A protein surface built from helices and rich in alanine and leucine poses a chemical problem: a binder has to cover shallow, nonpolar ground closely while also accommodating the polar and charged groups scattered across it. Here that surface belongs to an HPt domain-containing protein from Rhodovarius crocodyli, and the binder is a nanobody of 117 residues. All structures and effects on binding below are model predictions, and experiments might show something different.

Target sequence: MTRAYEAIDKIRSEVSTDYAGHQPSAVELSRLRSSLHALRGAASHVSDALPLSHCTPELLQAEGTILLAATAEVQAFRRRHPLGRRAA

Starting nanobody: QVQLQESGGGLVQAGGSLRLSCAASGSTVSDLIVGWYRQAPGKQRELVAVITIQATNYADSVKGRFTISRDNAKNTVYLQMDSLRPEDTAVYYCNAIRLGYGPTSYWGQGTQVTVSS

This is the structural model for those sequences.
Amino acid sequence: MTRAYEAIDKIRSEVSTDYAGHQPSAVELSRLRSSLHALRGAASHVSDALPLSHCTPELLQAEGTILLAATAEVQAFRRRHPLGRRAA
Amino acid sequence: QVQLQESGGGLVQAGGSLRLSCAASGSTVSDLIVGWYRQAPGKQRELVAVITIQATNYADSVKGRFTISRDNAKNTVYLQMDSLRPEDTAVYYCNAIRLGYGPTSYWGQGTQVTVSS
Repeated sequence: MTRAYEAIDKIRSEVSTDYAGHQPSAVELSRLRSSLHALRGAASHVSDALPLSHCTPELLQAEGTILLAATAEVQAFRRRHPLGRRAA
Repeated sequence: QVQLQESGGGLVQAGGSLRLSCAASGSTVSDLIVGWYRQAPGKQRELVAVITIQATNYADSVKGRFTISRDNAKNTVYLQMDSLRPEDTAVYYCNAIRLGYGPTSYWGQGTQVTVSS
């Protein structure tokens, strides 16, 4: 069963791989990494709370919202820096 | 503790516009993931829009008609709803999740939006 923090870690890895050495996006990629780090932290805290709360609908909803937020951050970044470019 | 106060709901004719407000206290809105949800009678609550650190996202049913935004000076998140349709009728709730802290989500009380044809 995949938790949001695990899904976010996968997204972070994919973005880092896809944009490795991509000079035009380097500054914005650094900002994205910081944003995803914060979202991953929030997702980890939800995951820690789920067993204690017997997986309440509210915590499950929060987990889904955090994952959607991380997805939105990456989607916006990818729209600004499409991967059709090979070299700067 | 984060508290959220919604306002701006009401009755509007189809094709009209409303702006919902979600005023936050207890945290800076820039430290929050804020979402607008809605629940129509007999239906499940659904996410309408979310504003994150640097991005926004929308449900397909409202894309192009609704705009979520943040005013840090007023510590408030807005949902601008244009081209309203009867199927947008629902109670609208804002929800906030604090970044960097334990995972407490916070909800407003809800505000009714009714779109008449």

Residues are numbered sequentially along each chain, not by an antibody scheme. Mutations are always in the nanobody, and the residues they are said to touch belong to the target. Each variant is made from, and compared with, the best design so far, called the baseline.

We begin with two mutations, Val50 to Ser in CDR2 and Pro103 to Gln in CDR3. The valine rests against target Leu68, and the proline against His45, Val46 and Ala49. The variant ranks lower, and no reliable binding pose emerges. Both mutations put polar groups where nonpolar contacts were, a plausible cost, but their effects cannot be separated.

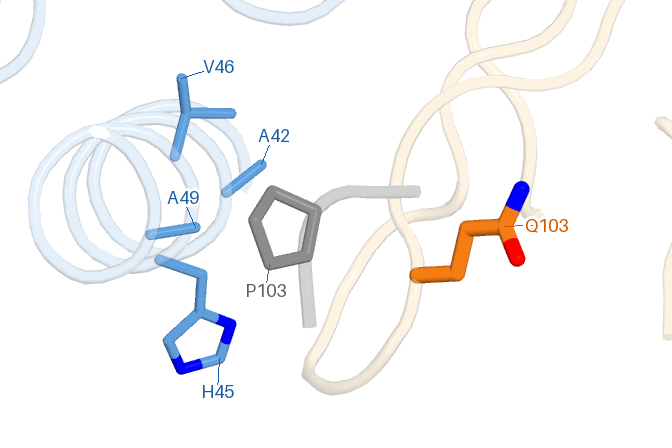
Pro103 to Gln, overlaid on the baseline pose near target Ala42, His45, Val46 and Ala49, with the old side chain gray, the new one orange and target residues blue. Throughout, dashed lines are the polar contacts of just the one model drawn; the text follows the consensus of the predictions, so the two can differ.

Next, Ile33 to Trp in CDR1 is paired with Ile53 to Phe in CDR2. Ile33 contacts target Leu39, Ile66 and Ala69, while Ile53 lies against Ser35 and hydrogen bonds to Glu73 through its backbone. Predicted affinity decreases sharply, and the complex cannot be modelled with confidence. At least one of the rings may be too large for the space available.

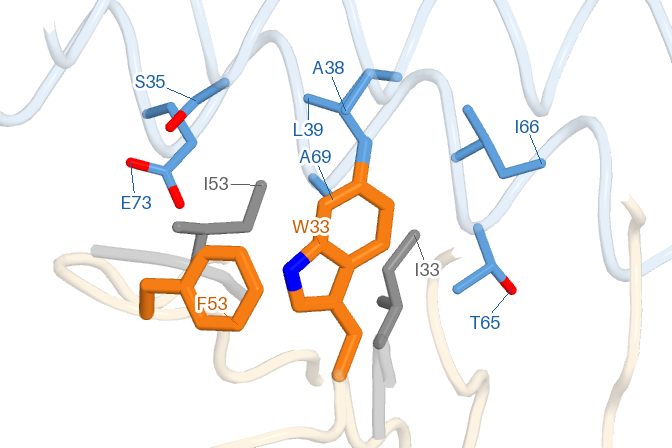
Ile33 to Trp and Ile53 to Phe, with target Ser35, Leu39, Ile66, Ala69 and Glu73.

Val50 to Met, on its own, lengthens the side chain that meets target Leu68. This variant ranks higher and becomes the baseline. Methionine reaches Ala69 as well as Leu68, probably because its flexible, unbranched chain can follow the helix surface. Elsewhere, binder Tyr37 gains a hydrogen bond to target Gln61, while binder Leu47 and Asn57 lose contacts.

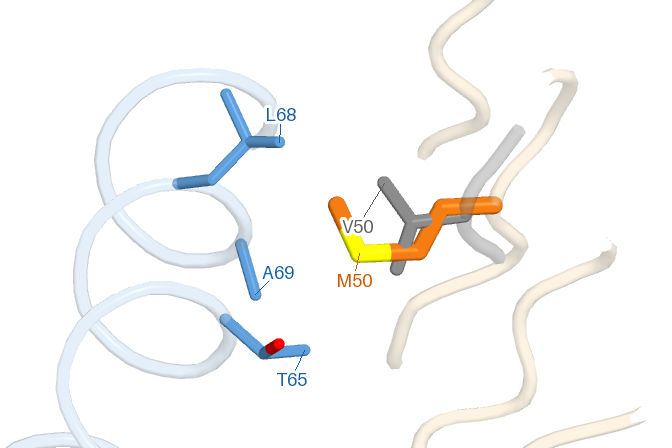
Val50 to Met, with target Thr65, Leu68 and Ala69.

Now consider Ile53 to Phe with Gln54 to Asn. Ile53 at this point touches target Ser35 and Leu39, Gln54 hydrogen bonds to Arg31 and Ser35, and both backbones bond to Glu73. Predicted affinity increases, and both mutations are carried forward. Phe53 adds packing against Glu73, whereas Asn54 keeps only its backbone bond. The ring's broader surface may explain the gain, though it is not tested alone. Since phenylalanine can fit here, Trp33 becomes the likelier cause of the earlier loss.

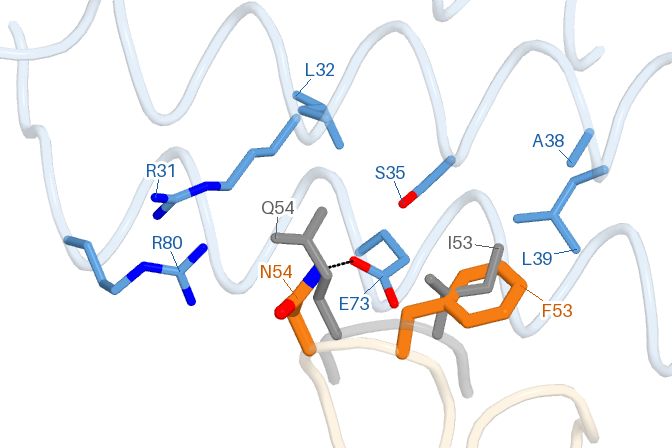
Gln54 to Asn and Ile53 to Phe, with target Arg31, Ser35, Leu39 and Glu73.

One variant combines Thr52 to Trp, Asn57 to Gly, Pro103 to Arg and Ser105 to Val. Thr52 sits against target Ala69 and hydrogen bonds to Glu73; Asn57 touches Leu68; Pro103 covers Ala42, His45 and Val46; and Ser105 meets Glu58. The result ranks far lower, with no dependable pose. Replacing a small hydrogen-bonding threonine with an indole could be enough, as could placing arginine on a largely nonpolar patch.

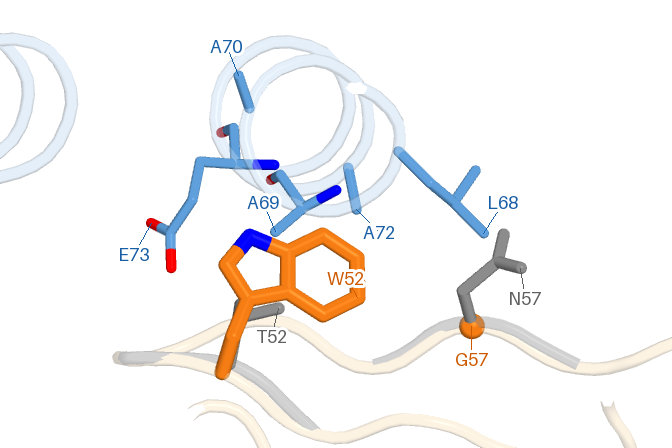
Thr52 to Trp and Asn57 to Gly, overlaid on the baseline pose near target Leu68, Ala69, Ala72 and Glu73.

Met50 to Val restores the original residue at the contact with target Leu68 and Ala69. Predicted affinity decreases greatly. Valine only grazes Thr65, which suggests that in this setting it is too short to maintain the packing.

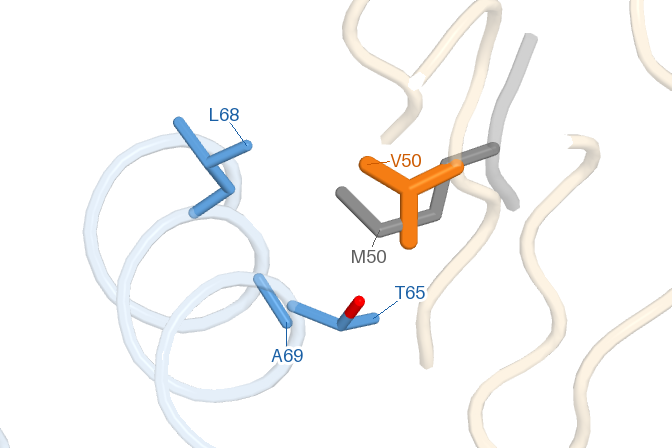
Met50 to Val, with target Thr65, Leu68 and Ala69.

In CDR3, Ile97 to Asn is tried with Ser105 to Thr. The isoleucine lies across target Ala62, Thr65 and Ile66, and the serine against Glu58. The pair ranks lower. Asn97 loses Ile66 and only skims Ala62 and Thr65, while Thr105 hardly reaches Glu58. An amide is a poor substitute for hydrocarbon on such a patch, making position 97 the more likely cause.

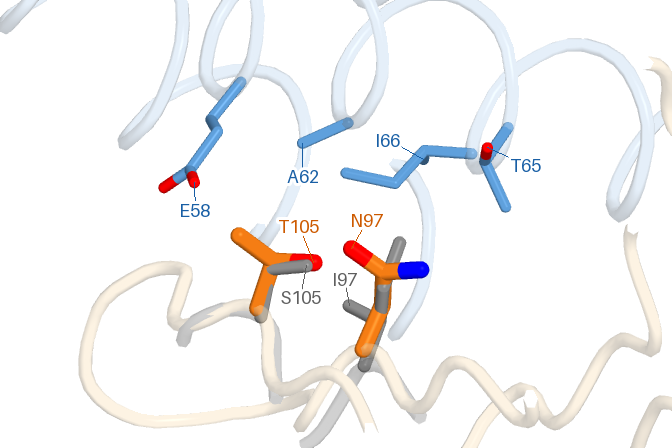
Ile97 to Asn and Ser105 to Thr, with target Glu58, Ala62, Thr65 and Ile66.

Thr56 to Val swaps a hydroxyl for a methyl on a CDR2 residue that lightly brushes target Ala72. Predicted affinity is essentially unchanged, and the baseline stays. Valine makes no persistent contact, so this position seems to lie outside the working interface.

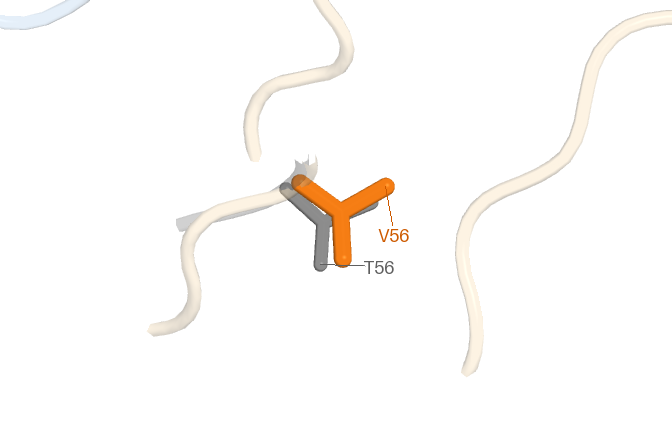
Thr56 to Val, with no target residue near enough to be drawn.

Its neighbor Ala55 sits against target Ala72 and Glu73, and the mutation here is Ala55 to Trp. The variant ranks much lower and has no trustworthy pose. Because this is a single mutation, the loss belongs to the tryptophan. The likely reason is steric: a methyl group allows the loop to approach the helix closely, and an indole does not.

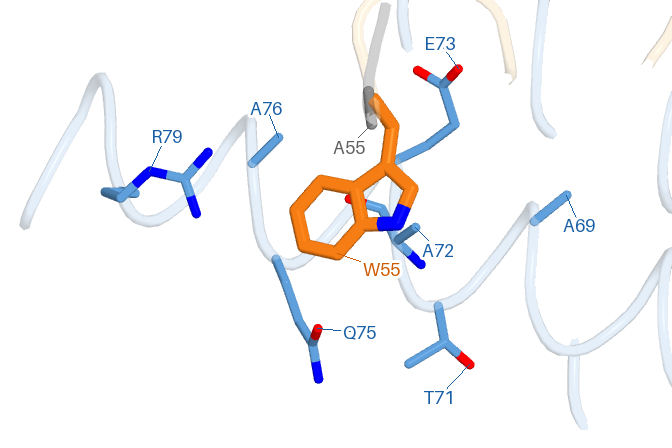
Ala55 to Trp, overlaid on the baseline pose near target Ala72, Glu73 and Ala76.

Asn54 to Glu comes with Tyr101 to Pro. Asn54 offers a backbone hydrogen bond to target Glu73, and Tyr101 makes only faint contact with His45. The ranking hardly moves, and neither mutation is kept. Glu54 retains the backbone bond and forms salt bridges with Arg31 and Arg80, while Pro101 remains marginal. Charge pairing may repay little more than the cost of shedding water, or the two mutations may offset each other.

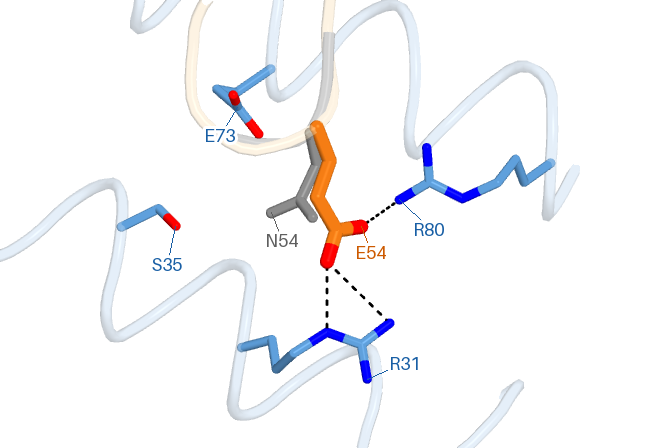
Asn54 to Glu, with target Arg31, Ser35, Glu73 and Arg80.

Another variant brings together Asn57 to Val, Asn95 to Tyr, Leu99 to Ile and Gly102 to Leu. Asn57 touches target Leu68, Asn95 has no stable partner, Leu99 contacts Leu39, and the Gly102 backbone hydrogen bonds to His45. Predicted affinity increases, and all four enter the baseline. Tyr95 now lies against Gln61 and Thr65, and Ile99 spans Ala38, Leu39 and Ala42, while Val57 and Leu102 make only glancing contacts. Binder Asn54 also gains a hydrogen bond to Ser35 and packing against Arg31 and Glu73. Wider coverage by CDR3 is a reasonable explanation, though no single mutation can take the credit.

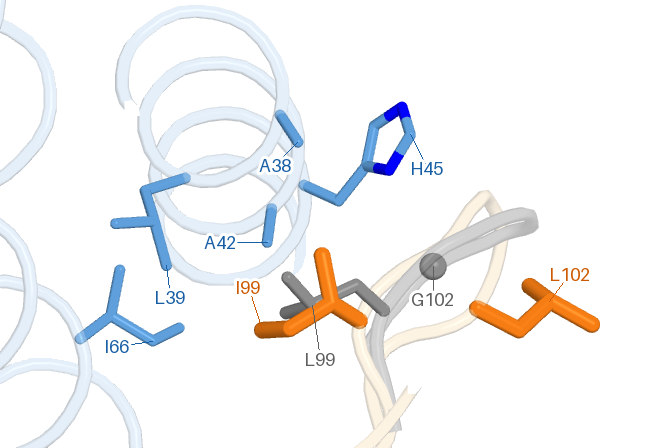
Leu99 to Ile and Gly102 to Leu, with target Ala38, Leu39, Ala42 and His45.

Asn54 to Gln adds a methylene to a residue that now touches target Arg31 and hydrogen bonds to Ser35 and Glu73. The variant ranks about level and is not adopted. Glutamine keeps the Arg31 contact and the backbone bond to Glu73 but gives up the side-chain hydrogen bonds, which therefore seem to contribute little net benefit.

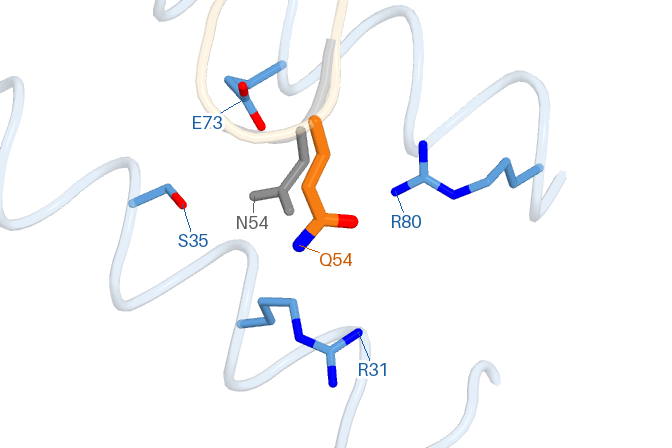
Asn54 to Gln, with target Arg31, Ser35, Glu73 and Arg80.

Take next Met50 to Val, Asn54 to Trp, Val57 to Phe and Tyr95 to Phe. Met50 covers target Leu68 and Ala69; Asn54 engages Arg31, Ser35 and Glu73; Val57 brushes Leu68 and Ala72; and Tyr95 meets Gln61 and Thr65. A large decrease in predicted affinity follows. Val50 touches Thr65 and Leu68 but misses Ala69, Trp54 holds only Glu73, Phe57 rests on Leu68, and Phe95 loses Gln61. Several losses probably accumulate.

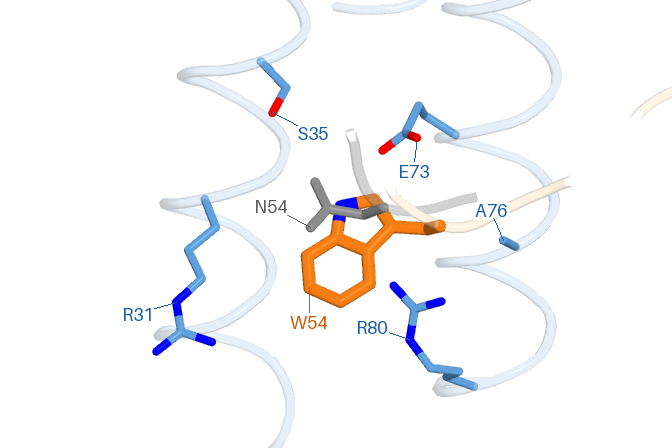
Asn54 to Trp, with target Arg31, Ser35, Glu73 and Arg80.

Met50 to Val is also tried with Ile99 to Leu, changing the residues that cover target Leu68 and Ala69, and Ala38, Leu39 and Ala42, respectively. Predicted affinity holds roughly steady, and the baseline is retained. Val50 keeps Leu68, Leu99 exchanges Ala42 for Ile66, and binder Val57, Leu102 and Pro103 pick up contacts. These may compensate for the shorter valine. The advantage of methionine thus appears to depend on the rest of the interface.

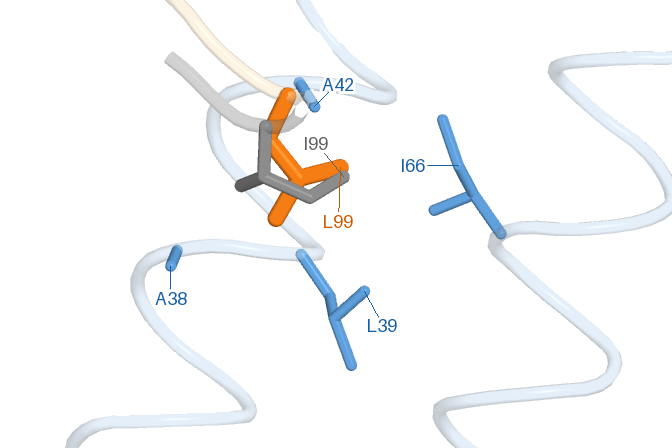
Ile99 to Leu, with target Ala38, Leu39, Ala42 and Ile66.

Phe53 to Ser, Asn54 to Trp and Ala55 to Gly are combined with Tyr101 to Phe. In the baseline, Phe53 covers target Ser35 and Leu39, Asn54 engages Arg31, Ser35 and Glu73, Ala55 touches Ala72, and Tyr101 lies against His45 with a backbone hydrogen bond. This variant ranks far lower, and its placement on the target is uncertain. Serine and glycine remove nonpolar surface, and glycine may loosen the loop, but the causes are entangled.

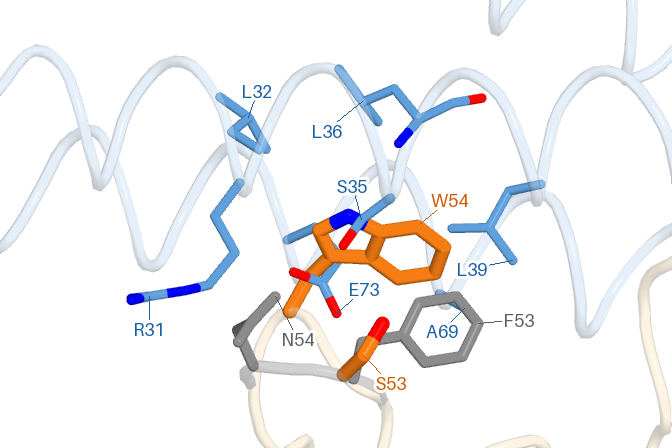
Asn54 to Trp and Phe53 to Ser, overlaid on the baseline pose near target Arg31, Ser35, Leu39 and Glu73.

The same CDR2 positions, with the same starting contacts, now receive Phe53 to Val, Asn54 to Trp and Ala55 to Tyr. Joining them is Ile97 to Leu, at the contact with target Ala62 and Thr65. Predicted affinity decreases steeply. Val53 still reaches Ser35 and Leu39, Trp54 meets Arg31 and Glu73, Tyr55 shifts to Glu73 and Ala76, and Leu97 adds Ile66. These contacts alone do not explain the result. Binder Ile33 and Ile99 lose packing, however, so the bulky rings may be displacing the nanobody.

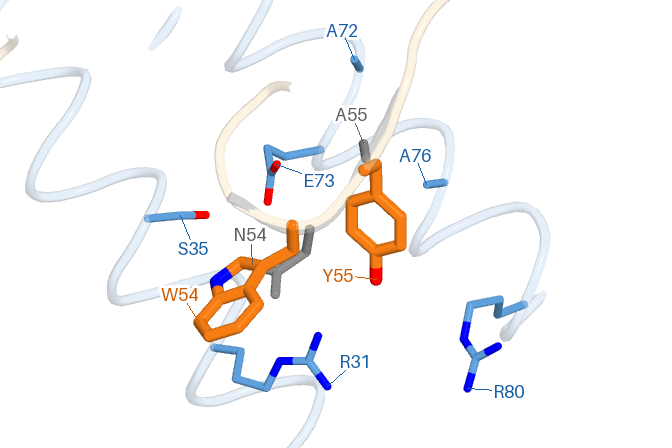
Asn54 to Trp and Ala55 to Tyr, with target Arg31, Ser35, Ala72, Glu73 and Ala76.

Ile33 to Val, Asn54 to Tyr, Tyr95 to Phe and Ser105 to Gly span all three loops. Ile33 touches target Ala69; Asn54 engages Arg31, Ser35 and Glu73; Tyr95 meets Gln61 and Thr65; and Ser105 just reaches Glu58. The combination ranks much lower. Val33 makes only light contact, Tyr54 gains Arg80 but loses the side-chain hydrogen bonds, Phe95 loses Gln61, and Gly105 has no steady partner. Thinner packing in several places probably contributes.

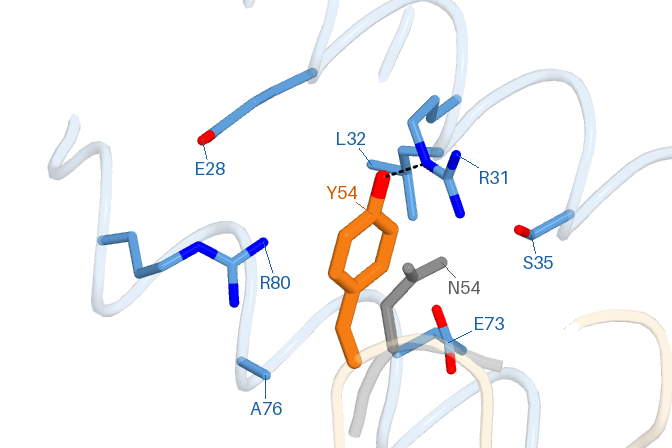
Asn54 to Tyr, with target Arg31, Ser35, Glu73 and Arg80.

Tyr95 to Phe alone removes just the hydroxyl from the ring that meets target Gln61 and Thr65. Predicted affinity decreases, so tyrosine stays. Phe95 retains only Thr65, and binder Tyr37 moves its hydrogen bond from Gln61 to Thr65, as it does in both other Phe95 variants. The hydroxyl seems to help organize this polar corner, although no direct hydrogen bond from it to the target is seen.

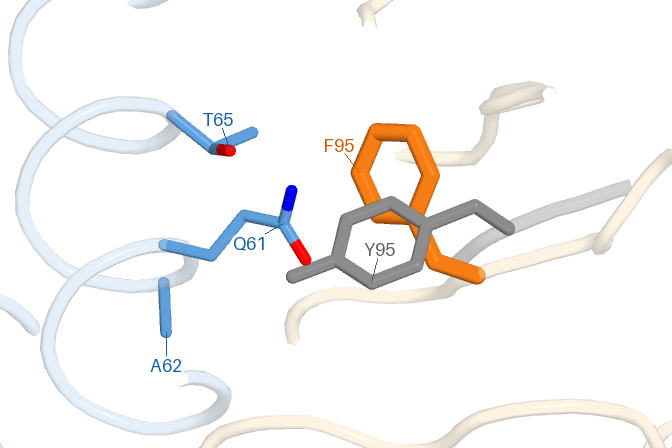
Tyr95 to Phe, with target Gln61, Ala62 and Thr65.

The best design overall carries Met50, Phe53, Asn54, Val57, Tyr95, Ile99 and Leu102. It ranks far higher than the starting nanobody, and its interface is predicted with confidence.

Final nanobody: QVQLQESGGGLVQAGGSLRLSCAASGSTVSDLIVGWYRQAPGKQRELVAMITFNATVYADSVKGRFTISRDNAKNTVYLQMDSLRPEDTAVYYCYAIRIGYLPTSYWGQGTQVTVSS

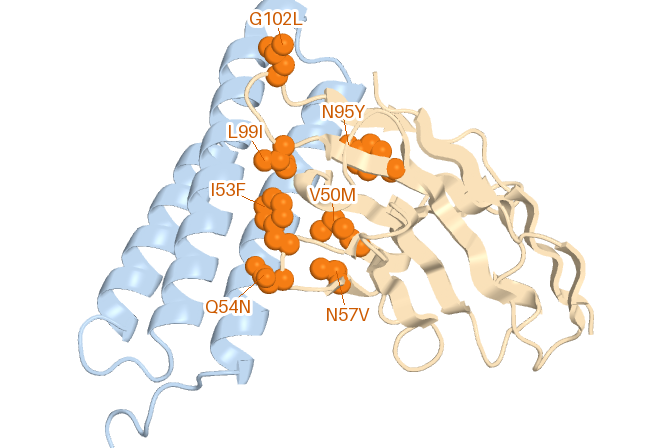
The final complex, with the target pale blue, the nanobody pale orange and the side chains that differ from the start as orange spheres.

For this target, the predictions favor nonpolar side chains fitted closely to the helices. On the binder, that means Ile33 against target Ala69, Met50 across Leu68 and Ala69, Phe53 over Ser35 and Leu39, Ile97 on Ala62 and Thr65, Ile99 along Ala38, Leu39 and Ala42, and Pro103 against Ala42, His45 and Val46. Valine at 50 with leucine at 99 is a comparable alternative in the final setting. Polar contacts complete the interface: binder Thr52 and the backbone at 53 and 54 hydrogen bond to target Glu73, while binder Tyr37 and Tyr95 meet Gln61, with tyrosine preferred to phenylalanine at 95.

The predictions also favor a small residue at 55 and a polar one at 54, where asparagine, glutamine and glutamate all appear acceptable. Tryptophan at 55 is the clearest thing to avoid. Tryptophan at 33 or 52, aromatic rings at 54, and polar replacements at 50, 53, 97 or 103 also look unfavorable, although that evidence comes only from variants with several mutations.